The starting design is a 67-residue helical minibinder that rests its second and third helices against an acylphosphatase from an unclassified Limosilactobacillus. All structures and binding outcomes here are computed predictions, not assay results.

Target: MLNYHFHVYGRVQGVGFRGTVYYTATKLGLTGFVRNENDGSVYIEIQGSAKAMQKFSDQLDRGMTPYARISKIEKTSGQLTDYRAFTIEY

Starting binder: RLRELVDELRALLESGAATVEQAIAVSKSFDDALDEAIDANGGITSETLRNLKEFIELHEKVGEQNQ

Structure prediction before any mutation:
């Protein structure tokens, strides 16, 4: 079980990013949440198996959506948390 | 409505004249409508999930046209 916190910077709000993150994480059986930040970035807490996390990270590295433009991703390890599902927060 | 925005993105793709700005504008509207649907329902319904899936699939098709 891995827990990562992603801070994703760039043109990532208003481009379908959160919805795609939610869909991808849910399909892979990952839990956590995604949230828009006031500085225009997107924050993700995501938890699950190493295999599912690798697939999620691969899609994130590809830009998640065609019109998002990621300039920087900050990734840190987090504590395992009792998430019930993957959610979109605001 | 999310369905209407899915249909709008599909029409934009089929026109063959989609610009990045037009696709972004539809995507922004979709993000706003998604937030509204989540607020109204207290979560994501199966209808919302279906519309989201279709929207994502259309986005991927637009990206493939750049190949």
């Amino acid at each position: 079980m891995l827990n990562y916190h992603f801070h994703v910077y760039g043109r990532v709000q208003g481009v379908g990013f959160r919805g795609t993150v939610y869909y991808t994480a849910t399909k892979l059986g990952l839990t956590g949440f995604v949230r828009n930040e006031n500085d225009g970035s997107v924050y993700i807490e995501i938890q699950g198996s190493a295999k599912a996390m690798q697939k999620f990270s691969d899609q994130l590295d590809r830009g998640m959506t065609p019109y998002a433009r990621i300039s920087k991703i900050e990734k840190t390890s987090g504590q395992l948390t009792d998430y019930r599902a993957f959610t979109i927060e605001y | 409505r999310l369905r209407e925005l899915v249909d709008e993105l599909r029409a934009l793709l089929e026109s063959g004249a989609a610009t990045v700005e037009q696709a972004i504008a539809v995507s922004k509207s979709f993000d706003d409508a998604l937030d509204e649907a989540i607020d109204a329902n207290g979560g994501i319904t199966s209808e919302t999930l279906r519309n989201l899936k279709e929207f994502i699939e259309l986005h991927e098709k637009v990206g493939e046209q750049n190949q």

On binder helix 2, Asp31 hydrogen-bonds to the backbone of the target's Gly14–Val15–Gly16 loop, and Asp35 forms a salt bridge with target Arg18. Helix 3 lies across target Gly19, Thr20, Tyr22 and Tyr23, and both helices meet target Tyr67. Each round edits the current lead, the best binder so far.

## Round 1

If the binder carried Asp31→Tyr, would predicted binding strengthen?

Result: No, it weakens. The ring lies against target Gly16, Thr65 and Tyr67 but loses aspartate's hydrogen bonds to the loop. The binder shifts, and its Val20, Ala23 and Ile24 leave target Tyr67.

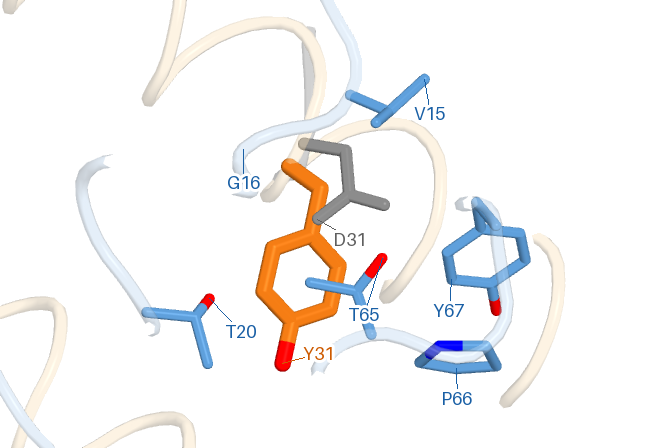
Asp31→Tyr near target Gly16, Thr65 and Tyr67, with the old binder overlaid on the new pose (old side chain gray, new orange, target blue). The close-ups each come from a single predicted structure, whose polar contacts are dashed; the text goes by what most predictions agree on, which may be fewer bonds.

## Round 2

In what direction, if any, would Ser27→Met with Asp35→Ser move predicted binding?

Result: Downward, and no reliable bound arrangement emerges. Ser27 normally sits against target Val15, and Asp35 pairs with target Arg18. Crowding by methionine, the missing charge, or both could be responsible.

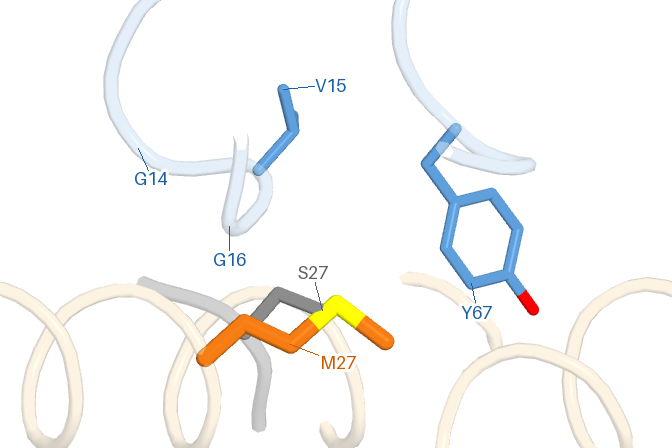
Ser27→Met near target Gly14, Val15, Gly16 and Tyr67.

## Round 3

How would you characterise the effect of His59→Gln with Glu60→Asn?

Result: Favourable: predicted binding improves, and both edits are kept. Gln59 retains histidine's contacts with target Pro66 and Tyr67 and adds a hydrogen bond to the target's Val15 backbone. Binder position 60 only grazes Pro66 either way. The new bond plausibly helps, but neither edit is tested alone.

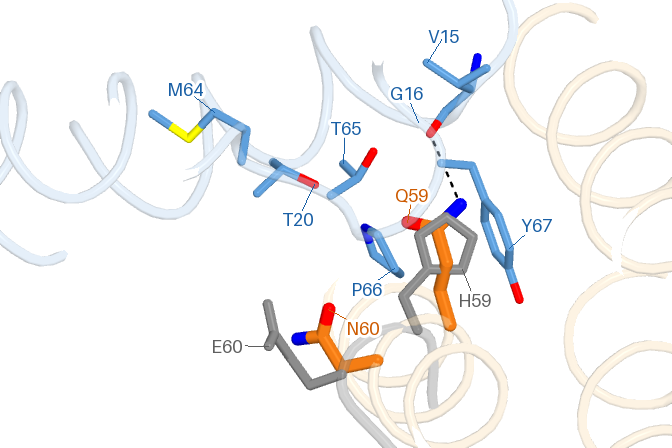
His59→Gln and Glu60→Asn near target Val15, Pro66 and Tyr67.

## Round 4

Would Leu49→Trp with Gln59→Leu strengthen modelled binding?

Result: No, it stays about the same, and the current lead stands. Where Leu49 skims the surface, tryptophan covers target Tyr22, Tyr23, Thr26 and Lys27. Leu59 still meets target Pro66 and Tyr67 but cannot hydrogen-bond to Val15. Gain and loss may cancel.

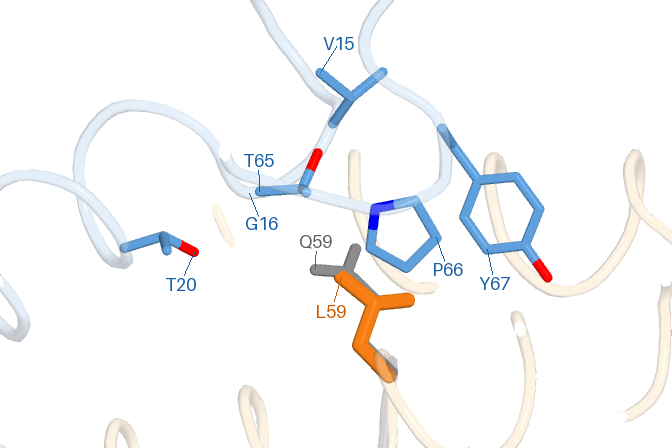
Gln59→Leu near target Val15, Pro66 and Tyr67.

## Round 5

Which way, if any, would Asp35→Gly with Val62→Phe move computed binding?

Result: Downward. Phe62 makes fuller contact with target Tyr67, but Gly35 gives up the salt bridge to target Arg18. Binder Asp31 pairs with that arginine instead, and both it and binder Lys28 lose their hydrogen bonds to target Gly14, which may outweigh the added packing.

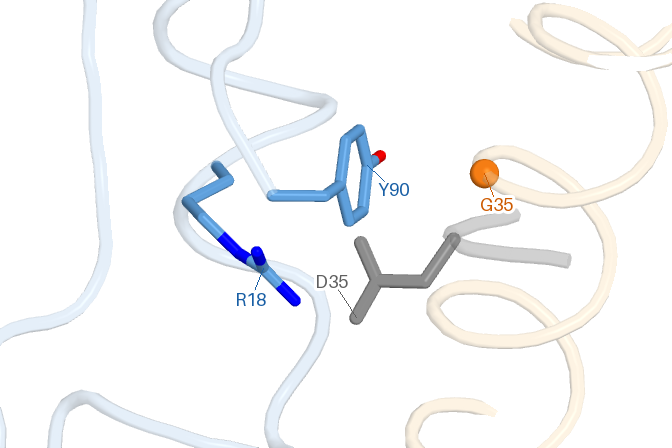
Asp35→Gly near target Arg18 and Tyr90.

## Round 6

What is the effect of Asp31→Leu?

Result: Very unfavourable: predicted binding suffers greatly, with no dependable pose. Leucine is near aspartate in size but cannot accept hydrogen bonds from the target loop's backbone, suggesting that filling the space is not enough.

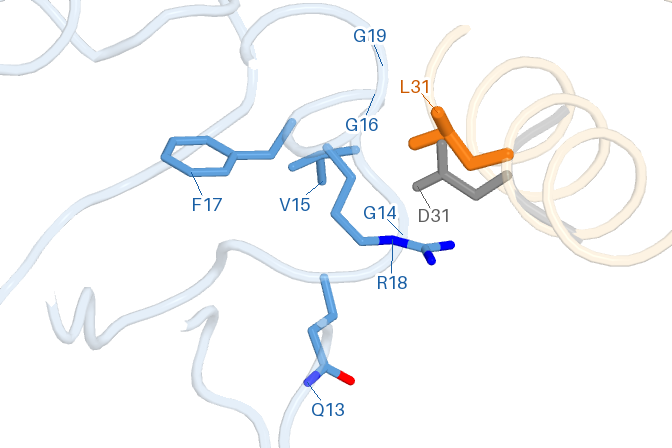
Asp31→Leu, overlaid on the earlier pose, near target Gly14, Val15 and Gly16.

## Round 7

With Asp31→Ser and Ile38→Leu, would predicted binding get stronger?

Result: No, it weakens sharply, and the binder's placement becomes uncertain. Serine is probably too short to replace aspartate at the target loop, while leucine may disturb Ile38's fit against target Ile88.

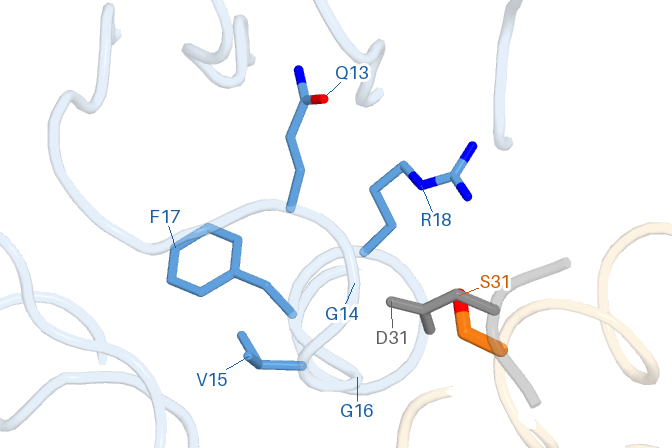
Asp31→Ser near target Gly14, Val15 and Gly16.

## Round 8

In what direction, if any, would Asp31→Asn with Leu52→Met move modelled binding?

Result: Far downward, with no convincing complex. Asparagine has aspartate's shape without its charge, hinting that the target loop's backbone NH groups prefer an anion. Replacing Leu52, which rests on target Gly19 and Tyr22, may also contribute.

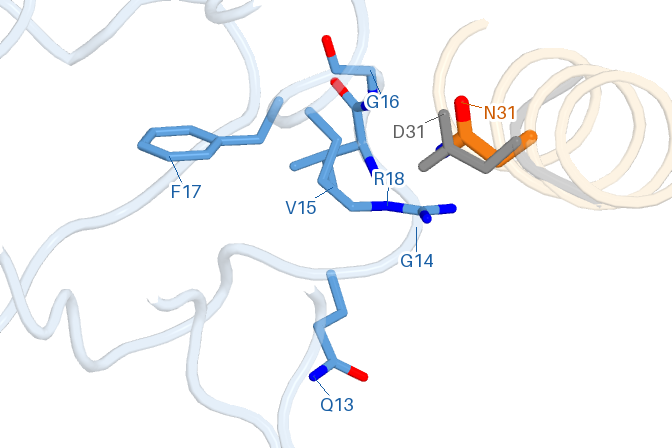
Asp31→Asn, overlaid on the earlier pose, near target Gly14, Val15 and Gly16.

## Round 9

How would you characterise the effect of Leu49→Ile?

Result: Neutral: predicted binding is essentially unaltered, and leucine stays. Both side chains merely brush target Tyr22 and Tyr23, so different branching seems to matter little.

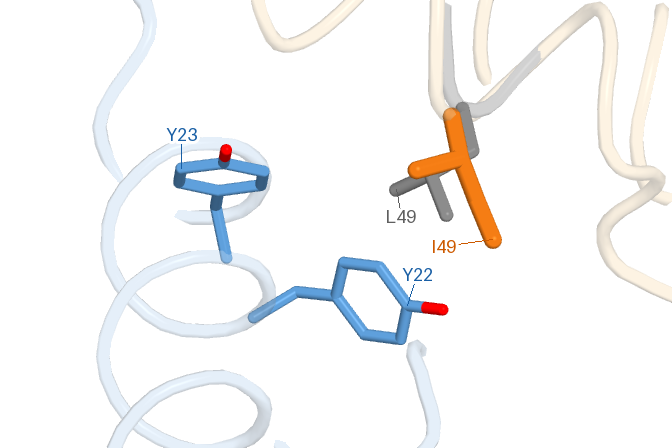
Leu49→Ile near target Tyr22 and Tyr23.

## Round 10

If the binder carried Asn66→Gln, would computed binding strengthen?

Result: Yes, and the edit joins the current lead. Both amides hydrogen-bond to target Tyr67, but glutamine also lies against it, probably thanks to its extra methylene.

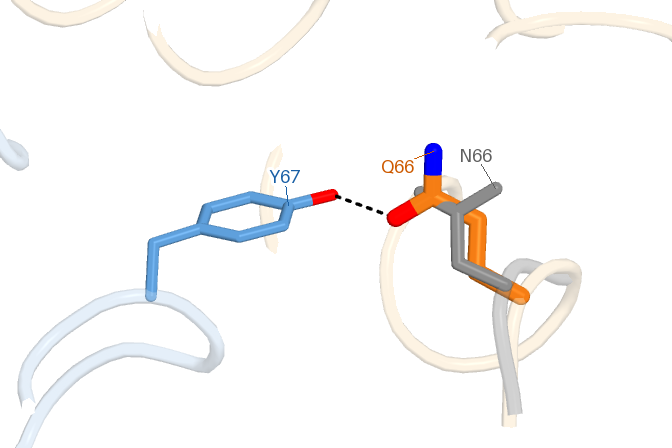
Asn66→Gln beside target Tyr67.

## Round 11

Which way, if any, would Lys28→Tyr with Gln59→Lys move predicted binding?

Result: Steeply downward, leaving no trustworthy pose. In the current lead, Lys28 touches target Gly14 and bonds to it backbone to backbone, while Gln59 bonds to target Val15. A bulky ring or a relocated positive charge could upset the fit at this loop.

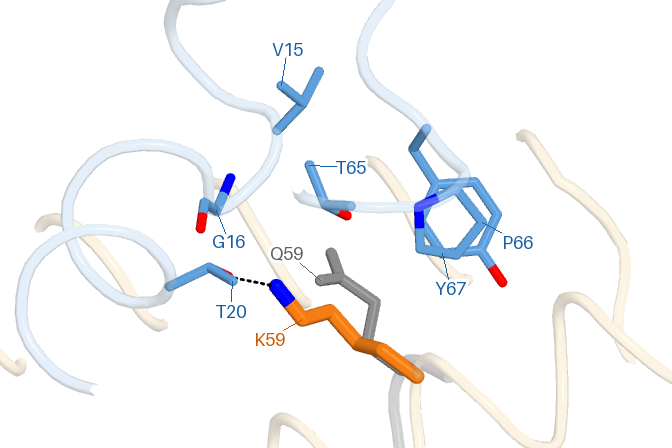
Gln59→Lys near target Val15, Pro66 and Tyr67.

## Round 12

What is the effect of Ala23→Ile?

Result: Unfavourable: modelled binding suffers. Either residue contacts target Tyr67, and the backbone of binder Gly63 even gains a hydrogen bond to that tyrosine. The contacts do not explain the decline.

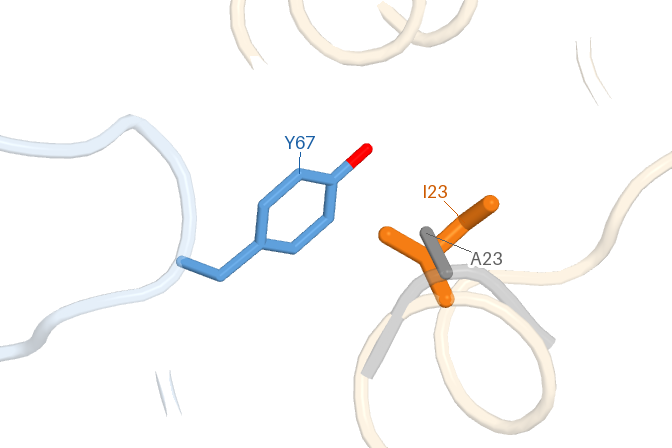
Ala23→Ile beside target Tyr67.

## Round 13

Would Leu34→Phe strengthen predicted binding?

Result: Yes, and it is carried forward. Leucine scarcely reaches target Gly19 and Ile88, whereas the larger ring settles on both, apparently filling spare room. Binder Asp35 also gains a hydrogen bond to target Tyr90, though binder Lys28 loses its packing against target Gly14.

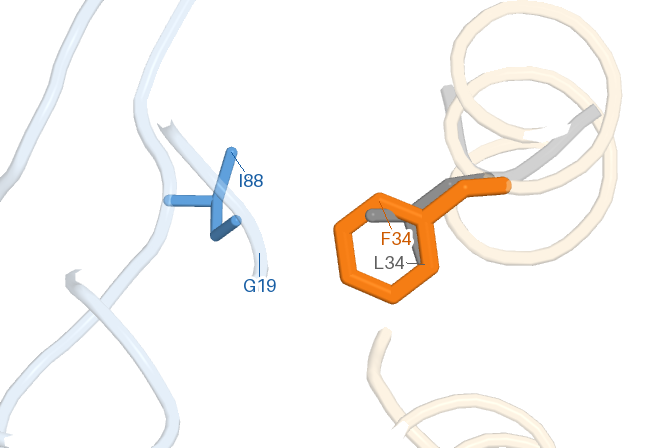
Leu34→Phe near target Gly19 and Ile88.

## Round 14

In what direction, if any, would Ile44→Lys with Gln59→Glu move computed binding?

Result: Far downward, and the binder cannot be placed reliably. Ile44 normally leans on target Tyr22, and Gln59 bonds to the target's Val15 backbone. Both edits introduce charge, and glutamate lacks glutamine's hydrogen-bond donor, so either could be costly.

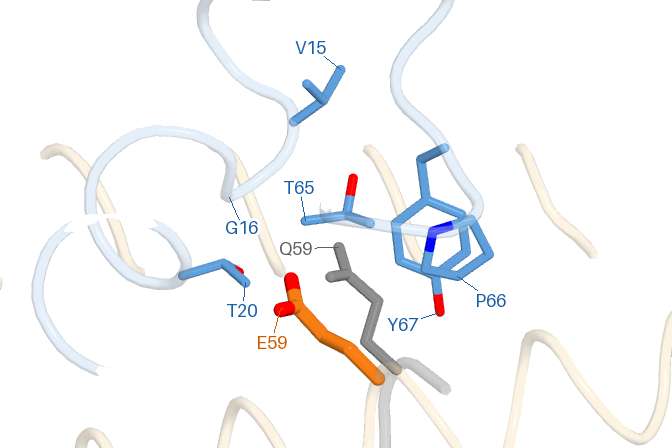
Gln59→Glu near target Val15, Pro66 and Tyr67.

## Round 15

How would you characterise the effect of Asp31→Ser with Asn60→Phe?

Result: Very unfavourable: predicted binding falls steeply, without a settled pose. Asn60 has only glancing contact with target Pro66, so losing aspartate's bonds to the loop is the likelier cause, though phenylalanine could contribute.

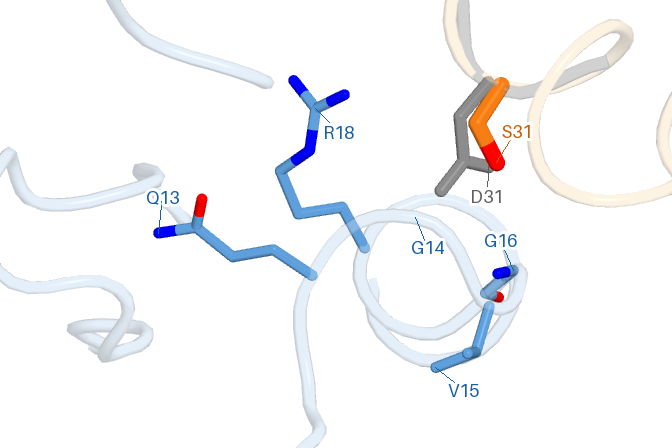
Asp31→Ser, overlaid on the earlier pose, near target Gly14, Val15 and Gly16.

## Round 16

If the binder carried Ile56→Arg, would modelled binding get stronger?

Result: No, it weakens greatly, and no clear binding mode remains. Isoleucine nestles against target Thr20 and Tyr23, where a long, charged side chain probably fits poorly.

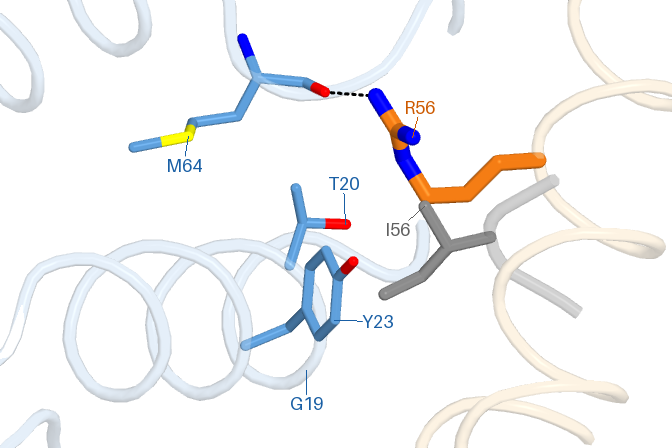
Ile56→Arg near target Gly19, Thr20, Tyr23 and Met64.

## Round 17

Which way, if any, would Leu5→Val with Ser46→Ala move predicted binding?

Result: Upward, and both edits enter the current lead. Neither position, on binder helices 1 and 3 respectively, touches the target consistently before or after, so the contacts leave this gain unexplained.

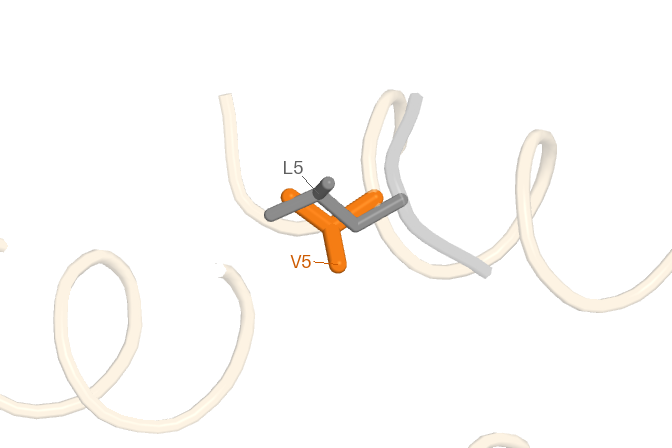
Leu5→Val, with no target residue close enough to draw.

## Round 18

What is the effect of Ile24→Tyr with Asp35→Met?

Result: Very unfavourable: computed binding suffers heavily. Binder position 24 trades target Tyr67 for Arg11 and Val15. Met35 touches target Arg18, Ile88 and Tyr90 but forfeits aspartate's salt bridge and hydrogen bond. Binder Asp31 also loses its bond to target Val15, and binder Gln66 leaves Tyr67. The new packing seems a poor substitute for these polar links.

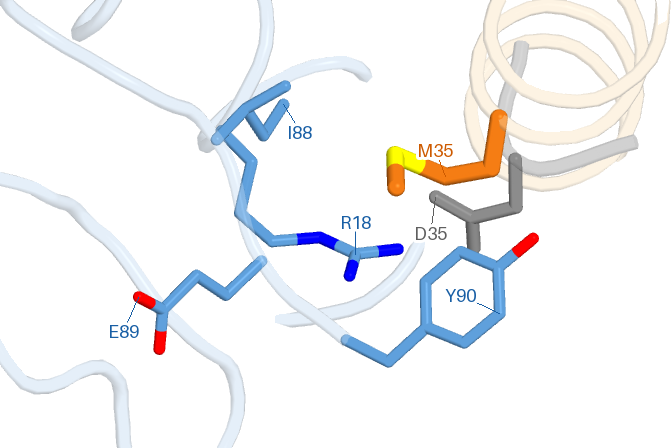
Asp35→Met near target Arg18, Ile88 and Tyr90.

## Round 19

Would Ile38→Gly strengthen predicted binding?

Result: No, it weakens sharply. Glycine loses isoleucine's contact with target Ile88 and hardly reaches Tyr90. Binder Phe34 also leaves target Gly19, and binder Asp35 loses its bond to Tyr90, suggesting that Ile38 steadies this stretch of helix 2.

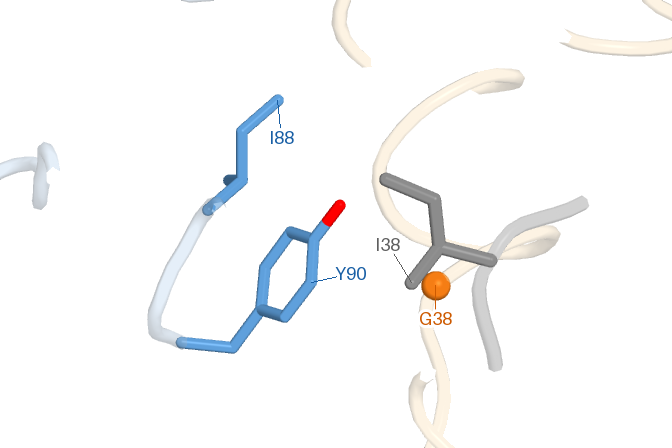
Ile38→Gly near target Ile88 and Tyr90.

## The final design

The best design overall carries Leu5→Val, Leu34→Phe, Ser46→Ala, His59→Gln, Glu60→Asn and Asn66→Gln. It is predicted to bind far better than the start, with a confidently modelled interface.

Final binder: RLREVVDELRALLESGAATVEQAIAVSKSFDDAFDEAIDANGGITAETLRNLKEFIELQNKVGEQQQ

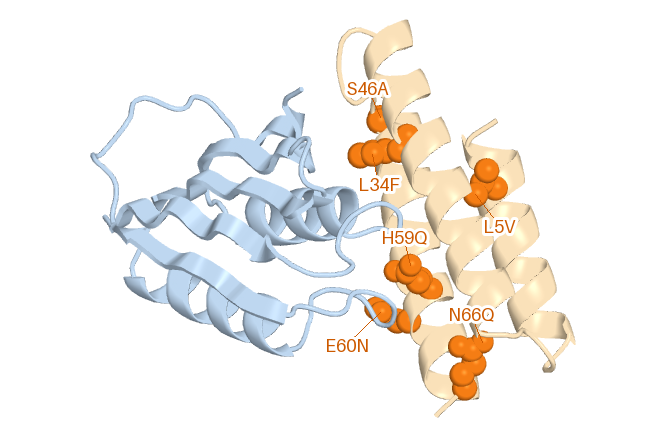
The final complex, with the target pale blue, the binder pale orange and side chains that differ from the start as orange spheres.

On binder helix 2, the predictions favour Asp31 against the target's Gly14–Gly16 backbone, since every variant lacking it fares worse. They also favour Asp35 beside target Arg18 and Tyr90, although its replacements all come with other edits. Next to these acids, large hydrophobic side chains suit the target, with binder Phe34 covering Gly19 and joining binder Ile38 on Ile88.

On helix 3, they favour hydrophobic Ile56 against target Thr20 and Tyr23, Gln66 reaching target Tyr67 and, less certainly, neutral Gln59 near target Val15. Binder position 49 appears tolerant of other hydrophobic residues. The predictions argue against removing either aspartate, enlarging binder Ala23 to isoleucine, stripping the side chain from Ile38, or placing arginine at position 56 or, probably, a charge at position 59.